User: The target is cytochrome c oxidase assembly factor 5 from a flatworm, possibly just one domain of it, and the binder is a nanobody.

Target: MFDSKYRGICEDQKVELLLCLIKSDCCQKLRKIPRDCLKEENFPRECTIARHNFDRCRAEILDKRTRLRGKRFESD

Starting binder: EVQLVESGGGLVKPGGSLRLSCAASGFIFGDYLMAWFRQAPGKEREFVSAITSDGNPDYADSVKGRFTISRDNAKNSLYLQMNSLRAEDTAVYYCAAIGTSDENLGEIYWGQGTLVTVSS

Where is the site?

Model: It is mostly helical, with a hydrophobic patch of target Leu18, Leu19, Ile22 and Leu38 among charged residues such as target Glu11, Lys14, Lys23 and Arg35. Every structure and binding verdict here comes from computation, not experiment.

Numbering runs sequentially along each chain, without an antibody scheme. All changes are in the binder, and each mutant is compared with the reference, the best design so far.

User: How does Gly99Tyr/Leu105Lys alter the way the binder recognises the target?

Model: Predicted recognition worsens sharply. In CDR3, Leu105 rests against target Lys14, Leu18 and Leu38, while Gly99 grazes target Leu18. The mutant cannot be placed reliably, so its contacts are unknown. Lysine may bring an unwelcome charge to the patch, and tyrosine may not fit.

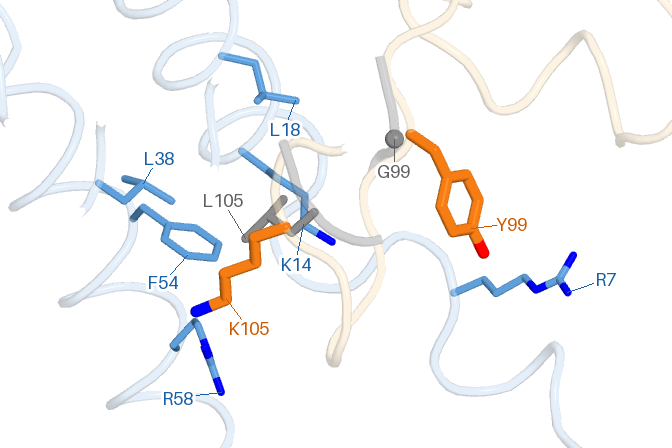
Leu105Lys and Gly99Tyr near target Lys14, Leu18 and Leu38, with old side chains gray, new ones orange and target residues blue. The close-ups each come from a single predicted structure, whose polar contacts are dashed; the description keeps to bonds found in a majority of the models.

User: Is Leu33Val/Asp102Ile/Asn104Gly going to bind worse?

Model: Yes, it is predicted to bind worse. In CDR1, Val33 meets target Val15 where leucine met target Leu19. Ile102 cannot keep the salt bridge to target Lys14, Gly104 gives up a faint contact with target Arg35, and Thr100 loses its hydrogen bond to target Glu11. Any of these could contribute.

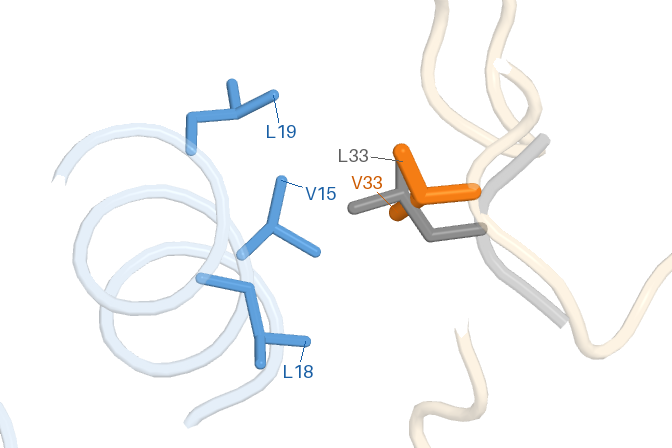
Leu33Val beside target Val15, Leu18 and Leu19.

User: True or false: Ser53Asp/Asp54Leu would cost some binding.

Model: False; predicted binding is retained. In CDR2, Leu54 still lies against target Arg7 but loses the salt bridge, which the previously idle position 53 takes over. That handover may explain the tie, although Asp53 also approaches the negative target Glu11.

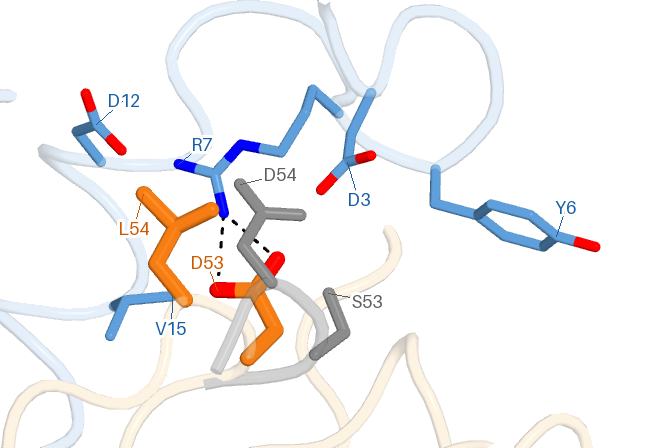
Ser53Asp and Asp54Leu near target Arg7, Asp12 and Val15.

User: Would Ser53Glu/Thr100Trp/Gly106Val bind less well than the reference?

Model: Yes, far less well in the predictions, with no dependable binding arrangement. In the reference, Ser53 has no lasting contact, Thr100 hydrogen-bonds to target Glu11 and Lys14, and Gly106 pairs backbone to backbone with target Arg35. Larger residues at those two CDR3 positions could prevent such a close approach.

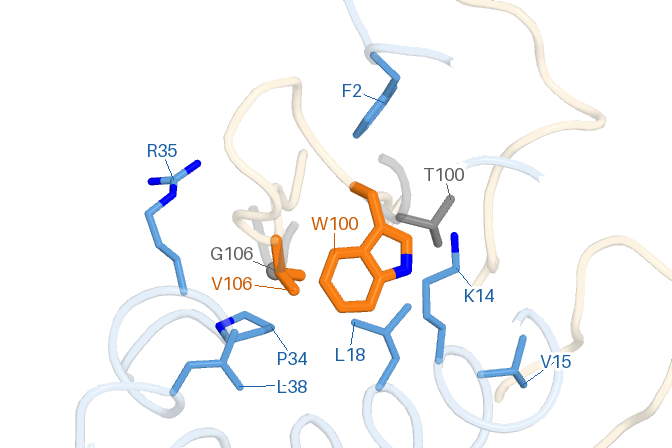
Thr100Trp and Gly106Val with target Lys14, Leu18 and Arg35.

User: Say whether Asp54Tyr/Ile98Ala raises binding.

Model: It doesn't; computed binding is flat. Tyr54 exchanges the salt bridge with target Arg7 for contact with target Glu11 and a hydrogen bond to target Asp12. The shorter Ala98 keeps target Leu18 but loses target Ile22. Other nonpolar contacts go too, perhaps offset by gains such as a salt bridge from framework Glu44 to target Lys29.

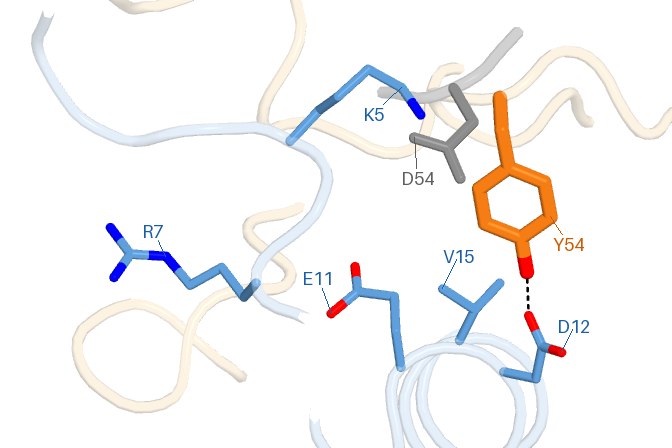
Asp54Tyr among target Arg7, Glu11 and Asp12.

User: Does binding get worse or better with Asp31Leu/Leu105Ala/Ile108Phe?

Model: Worse, by prediction. Position 31 stays off the interface, and Phe108 covers target Ile33 and Pro34 as isoleucine did. Ala105, however, no longer reaches target Lys14, Leu18 or Leu38, and binder Gly106 and Glu107 lose their bonds to target Arg35. This suggests that a large side chain at 105 anchors the loop.

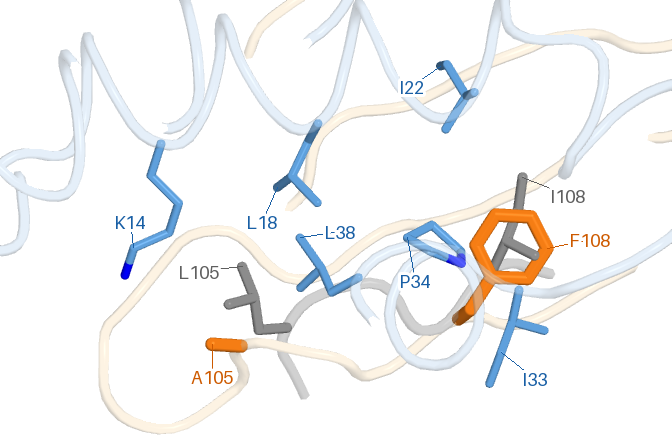
Leu105Ala and Ile108Phe with target Leu18, Ile33, Pro34 and Leu38.

User: What does Thr52Asn/Asp102Gly do to recognition?

Model: Modelled recognition is essentially unchanged. Asn52 sits more firmly against target Val15, while Gly102 drops the salt bridge to target Lys14. That bridge seems dispensable here, possibly because Leu105 gains a backbone hydrogen bond to target Arg35.

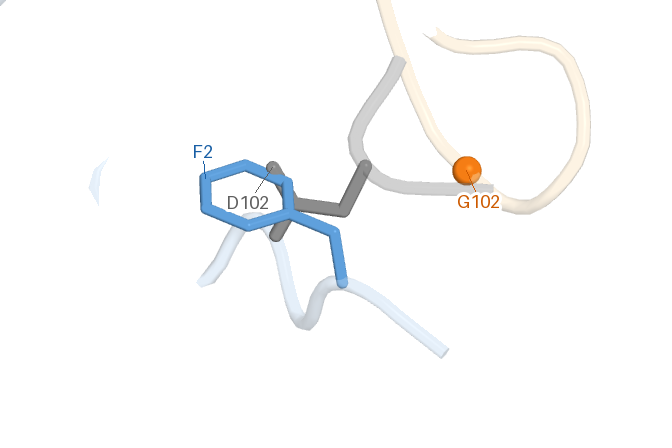
Asp102Gly near target Phe2, with the old binder laid onto the new pose.

User: Will Asp102Arg/Gly106Arg/Ile108Tyr bind worse?

Model: Yes, much worse is the prediction, and no trustworthy complex emerges. Asp102 normally pairs with target Lys14 and Gly106 with target Arg35, so both arginines could face repulsion. Tyr108 also adds bulk where isoleucine meets target Ile33 and Pro34.

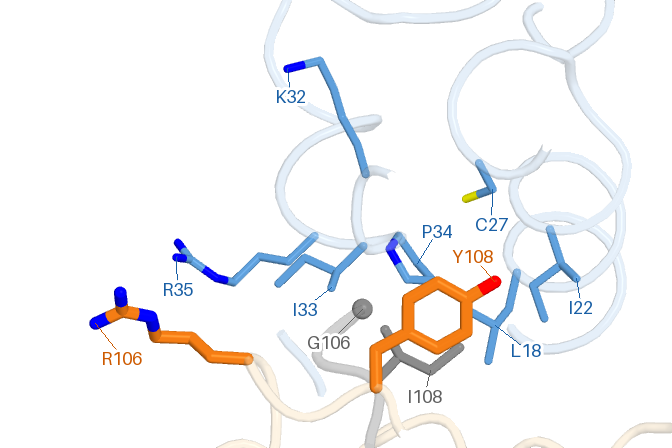
Ile108Tyr and Gly106Arg near target Ile33, Pro34 and Arg35.

User: True or false: Thr100Val/Glu107Asp would cost some binding.

Model: False; it gains predicted binding and replaces the starting design as the reference. Val100 gives up threonine's hydrogen bonds and only brushes target Glu11, Lys14, Val15 and Leu18. Asp107 keeps the salt bridge to target Arg35 with a shorter side chain, and Leu105 gains a backbone hydrogen bond to that arginine. The loop may sit better, but the contacts do not fully explain the gain.

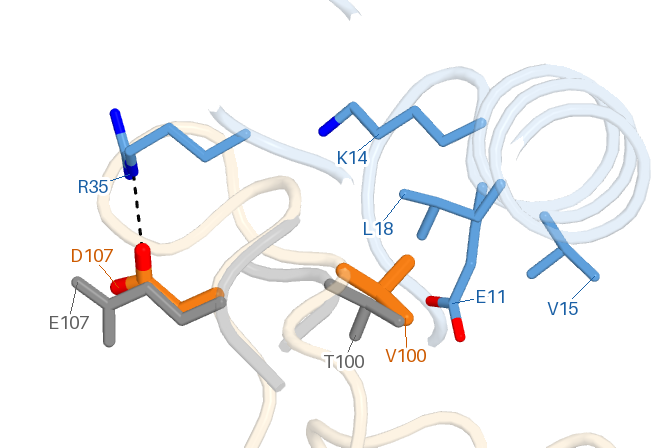
Thr100Val and Glu107Asp with target Glu11, Lys14, Leu18 and Arg35.

User: Would Asp54Asn/Ile98Met/Leu105Val bind less well than this reference?

Model: Yes, it is expected to bind far less well. Asn54 loses the salt bridge to target Arg7, position 98 moves from target Leu18 to target Ile22, and the binder shifts. Val105 keeps its backbone hydrogen bond but leaves target Lys14, Leu18 and Leu38, again suggesting that reach matters there.

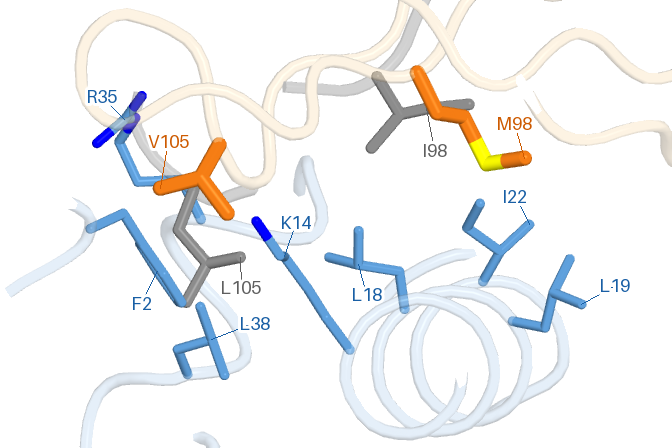
Leu105Val and Ile98Met near target Lys14, Leu18, Ile22 and Leu38.

User: Say whether Gly99Tyr/Asp102Ser/Asn104Leu raises binding.

Model: It doesn't; predicted binding falls steeply, and the binder's position is uncertain. Ser102 removes the charge that paired with target Lys14, and Leu104 replaces a polar residue skimming target Arg35. Both mutants carrying Tyr99 lack a reliable placement, which suggests crowding near target Leu18 without proving it.

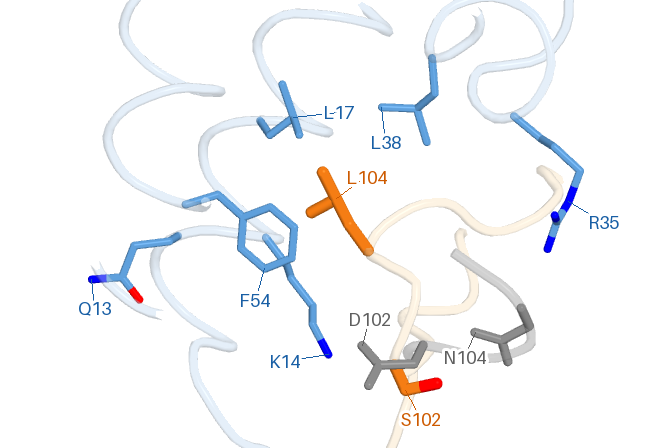
Asn104Leu and Asp102Ser near target Lys14, Leu17 and Arg35, with the mutant laid onto the reference pose.

User: Is binding worse or better with Asp54Glu/Val100Leu/Asp102Glu?

Model: Most likely neither, according to the predictions. Glu54 trades a salt bridge with target Arg7 for a hydrogen bond to its backbone. Leu100 makes firmer contact with target Glu11, and Glu102 switches its salt bridge from target Lys14 to target Arg58. These exchanges appear to balance, and the reference stays.

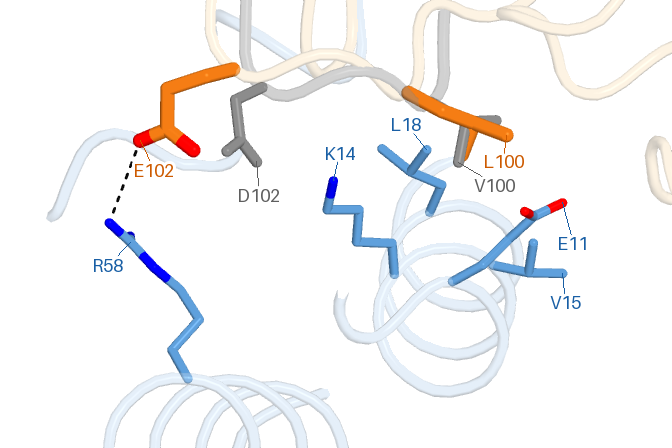
Val100Leu and Asp102Glu with target Glu11, Lys14 and Arg58.

User: How does Thr52Ser/Asp107Gly/Ile108Met alter recognition?

Model: Predicted recognition improves, making this the reference. Ser52 eases away from target Val15, Gly107 loses the salt bridge to target Arg35, and Met108 keeps target Ile33 and Pro34 covered. Elsewhere, Leu33 reaches target Leu18, Ile98 reaches target Ile22, and Asn104 hydrogen-bonds to target Arg35 as backbone bonds to that arginine from binder positions 103 and 105 disappear. Flexible glycine and methionine may let the loop settle onto the hydrophobic patch.

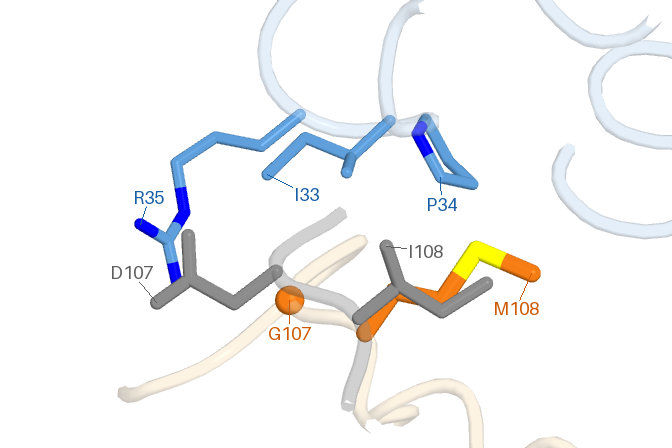
Ile108Met and Asp107Gly beside target Ile33, Pro34 and Arg35.

User: Is Glu103Arg/Leu105Phe going to bind worse?

Model: No, it is predicted to bind better and becomes the reference. Phe105 retains target Lys14, Leu18 and Leu38, exchanges target Phe54 for target Leu17, and restores the backbone hydrogen bond to target Arg35. Its broad ring plausibly fills this surface better. Position 103 has no lasting contact before or after, though its charge reversal could still contribute.

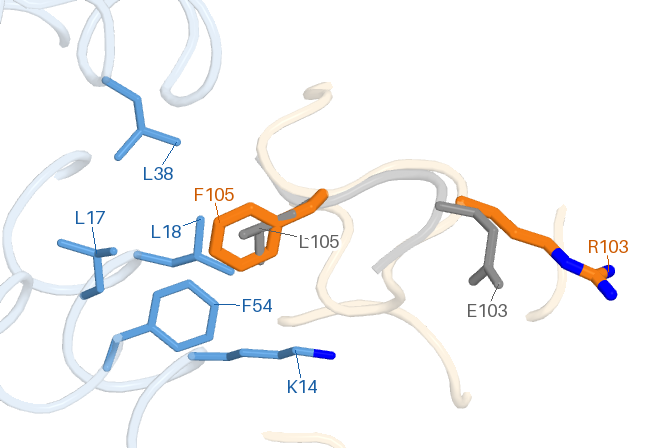
Leu105Phe and Glu103Arg with target Lys14, Leu17, Leu18 and Leu38.

User: True or false: Asp102Ser/Phe105Ile would cost some binding.

Model: True, much of the predicted binding is lost. Ile105 keeps target Lys14 and the backbone bond to target Arg35, but lets go of target Leu17, Leu18 and Leu38. Ser102 loses the salt bridge to target Lys14. Since an earlier mutant tolerates losing that bridge, the missing ring is the likelier cause.

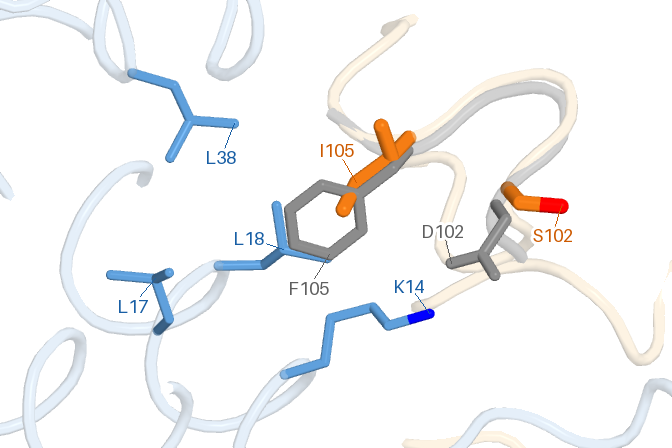
Phe105Ile and Asp102Ser near target Lys14, Leu17, Leu18 and Leu38.

User: Would Tyr32Phe/Asp54Ser/Gly107Asp bind less well than the reference?

Model: No, about as well in the predictions, so the reference stands. Position 32 stays clear of the target, and Ser54 removes a negative charge near target Asp12. Asp107 regains the salt bridge to target Arg35 while Asn104 loses its hydrogen bond there, perhaps an even trade.

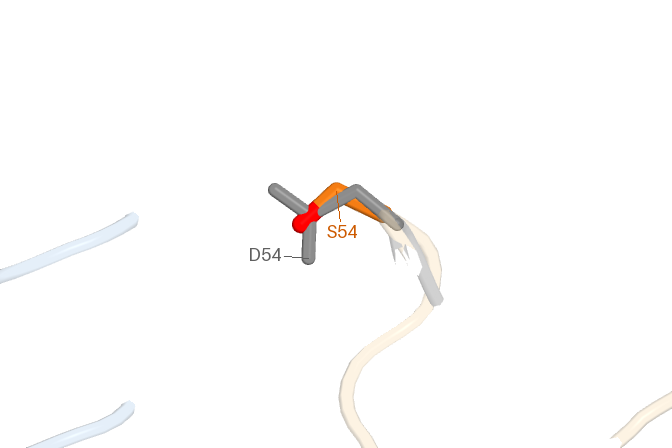
Asp54Ser, with no target residue close enough to be drawn.

User: Say whether Ala50Pro/Asp102Leu raises binding.

Model: It doesn't; it greatly lowers computed binding. Pro50 presses against target Leu19, which alanine only grazed, but Leu102 loses the salt bridge to target Lys14. Binder Asp58 also loses its bridge to target Lys23, and Phe47 its backbone hydrogen bond to target Gln28. Proline may distort the strand supporting CDR2, though its effect is not isolated.

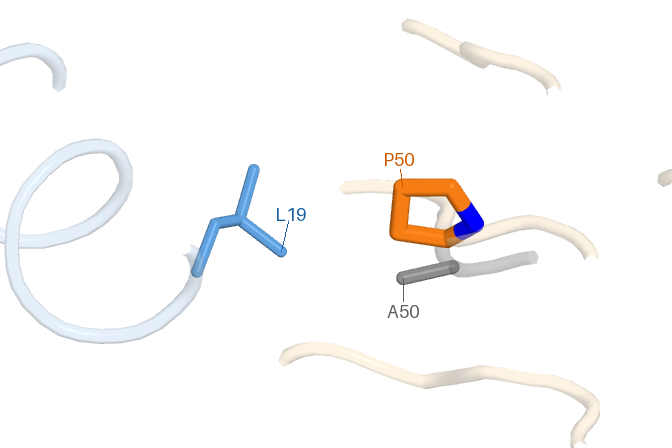
Ala50Pro beside target Leu19.

User: Does binding get worse or better with Leu33Tyr/Val100Gln/Gly106Tyr?

Model: Far worse, the predictions say, with no reliable structure to inspect. In the reference, Leu33 contacts target Leu19, Val100 lies against target Glu11, Lys14, Val15 and Leu18, and Gly106 bonds to the backbone of target Arg35. Each replacement is larger and adds a polar group, which may not suit such close quarters.

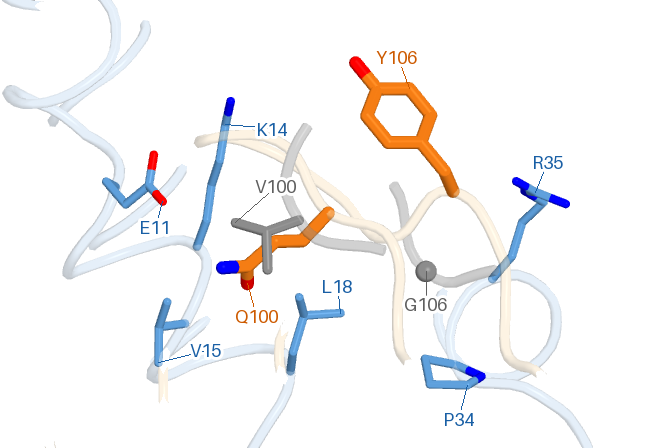
Gly106Tyr and Val100Gln near target Val15, Leu18 and Arg35, with the mutant laid onto the reference pose.

User: Which design is best overall?

Model: The one carrying Thr52Ser/Thr100Val/Glu103Arg/Leu105Phe/Glu107Gly/Ile108Met. It is predicted to bind far better than the start, with a confidently modelled interface.

Final binder: EVQLVESGGGLVKPGGSLRLSCAASGFIFGDYLMAWFRQAPGKEREFVSAISSDGNPDYADSVKGRFTISRDNAKNSLYLQMNSLRAEDTAVYYCAAIGVSDRNFGGMYWGQGTLVTVSS

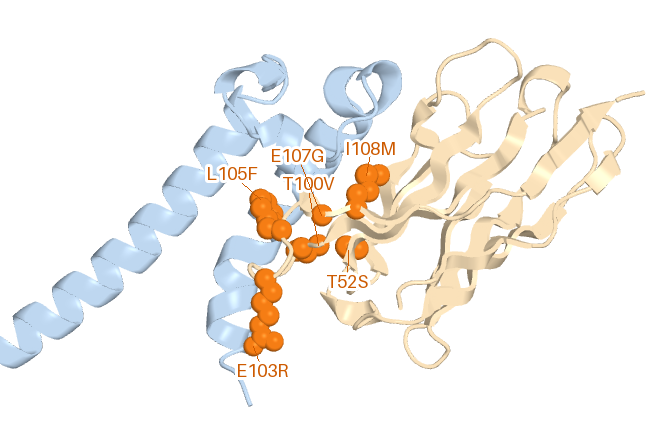
The whole final complex, with the target pale blue, the binder pale orange and side chains that differ from the start as orange spheres.

User: What does this target want from a binder?

Model: The predictions favor hydrophobic coverage of its helical face, although changes always come in groups, so individual roles are inferred. Binder position 105 appears central, with phenylalanine preferred and leucine next, over target Leu18 and Leu38. Valine or leucine suits position 100, and methionine or isoleucine at 108 covers target Ile33 and Pro34. Binder Leu33, Phe37, Phe47 and Ile98 extend the coverage across target Leu19 and Ile22.

Around that patch, the best design holds target Arg35 through binder Asn104 and backbone bonds at 105 and 106, and pairs Asp58 with target Lys23 and Asp102 with target Lys14. Acids at binder positions 54 and 107 look optional. Position 102 accepts glycine or glutamate in earlier designs, but both mutants that replace it in the final design fare much worse.

The predictions favor keeping the binder's glycines at 99 and 106, and avoiding small, beta-branched or charged residues at 105, tryptophan or glutamine at 100, and proline at 50.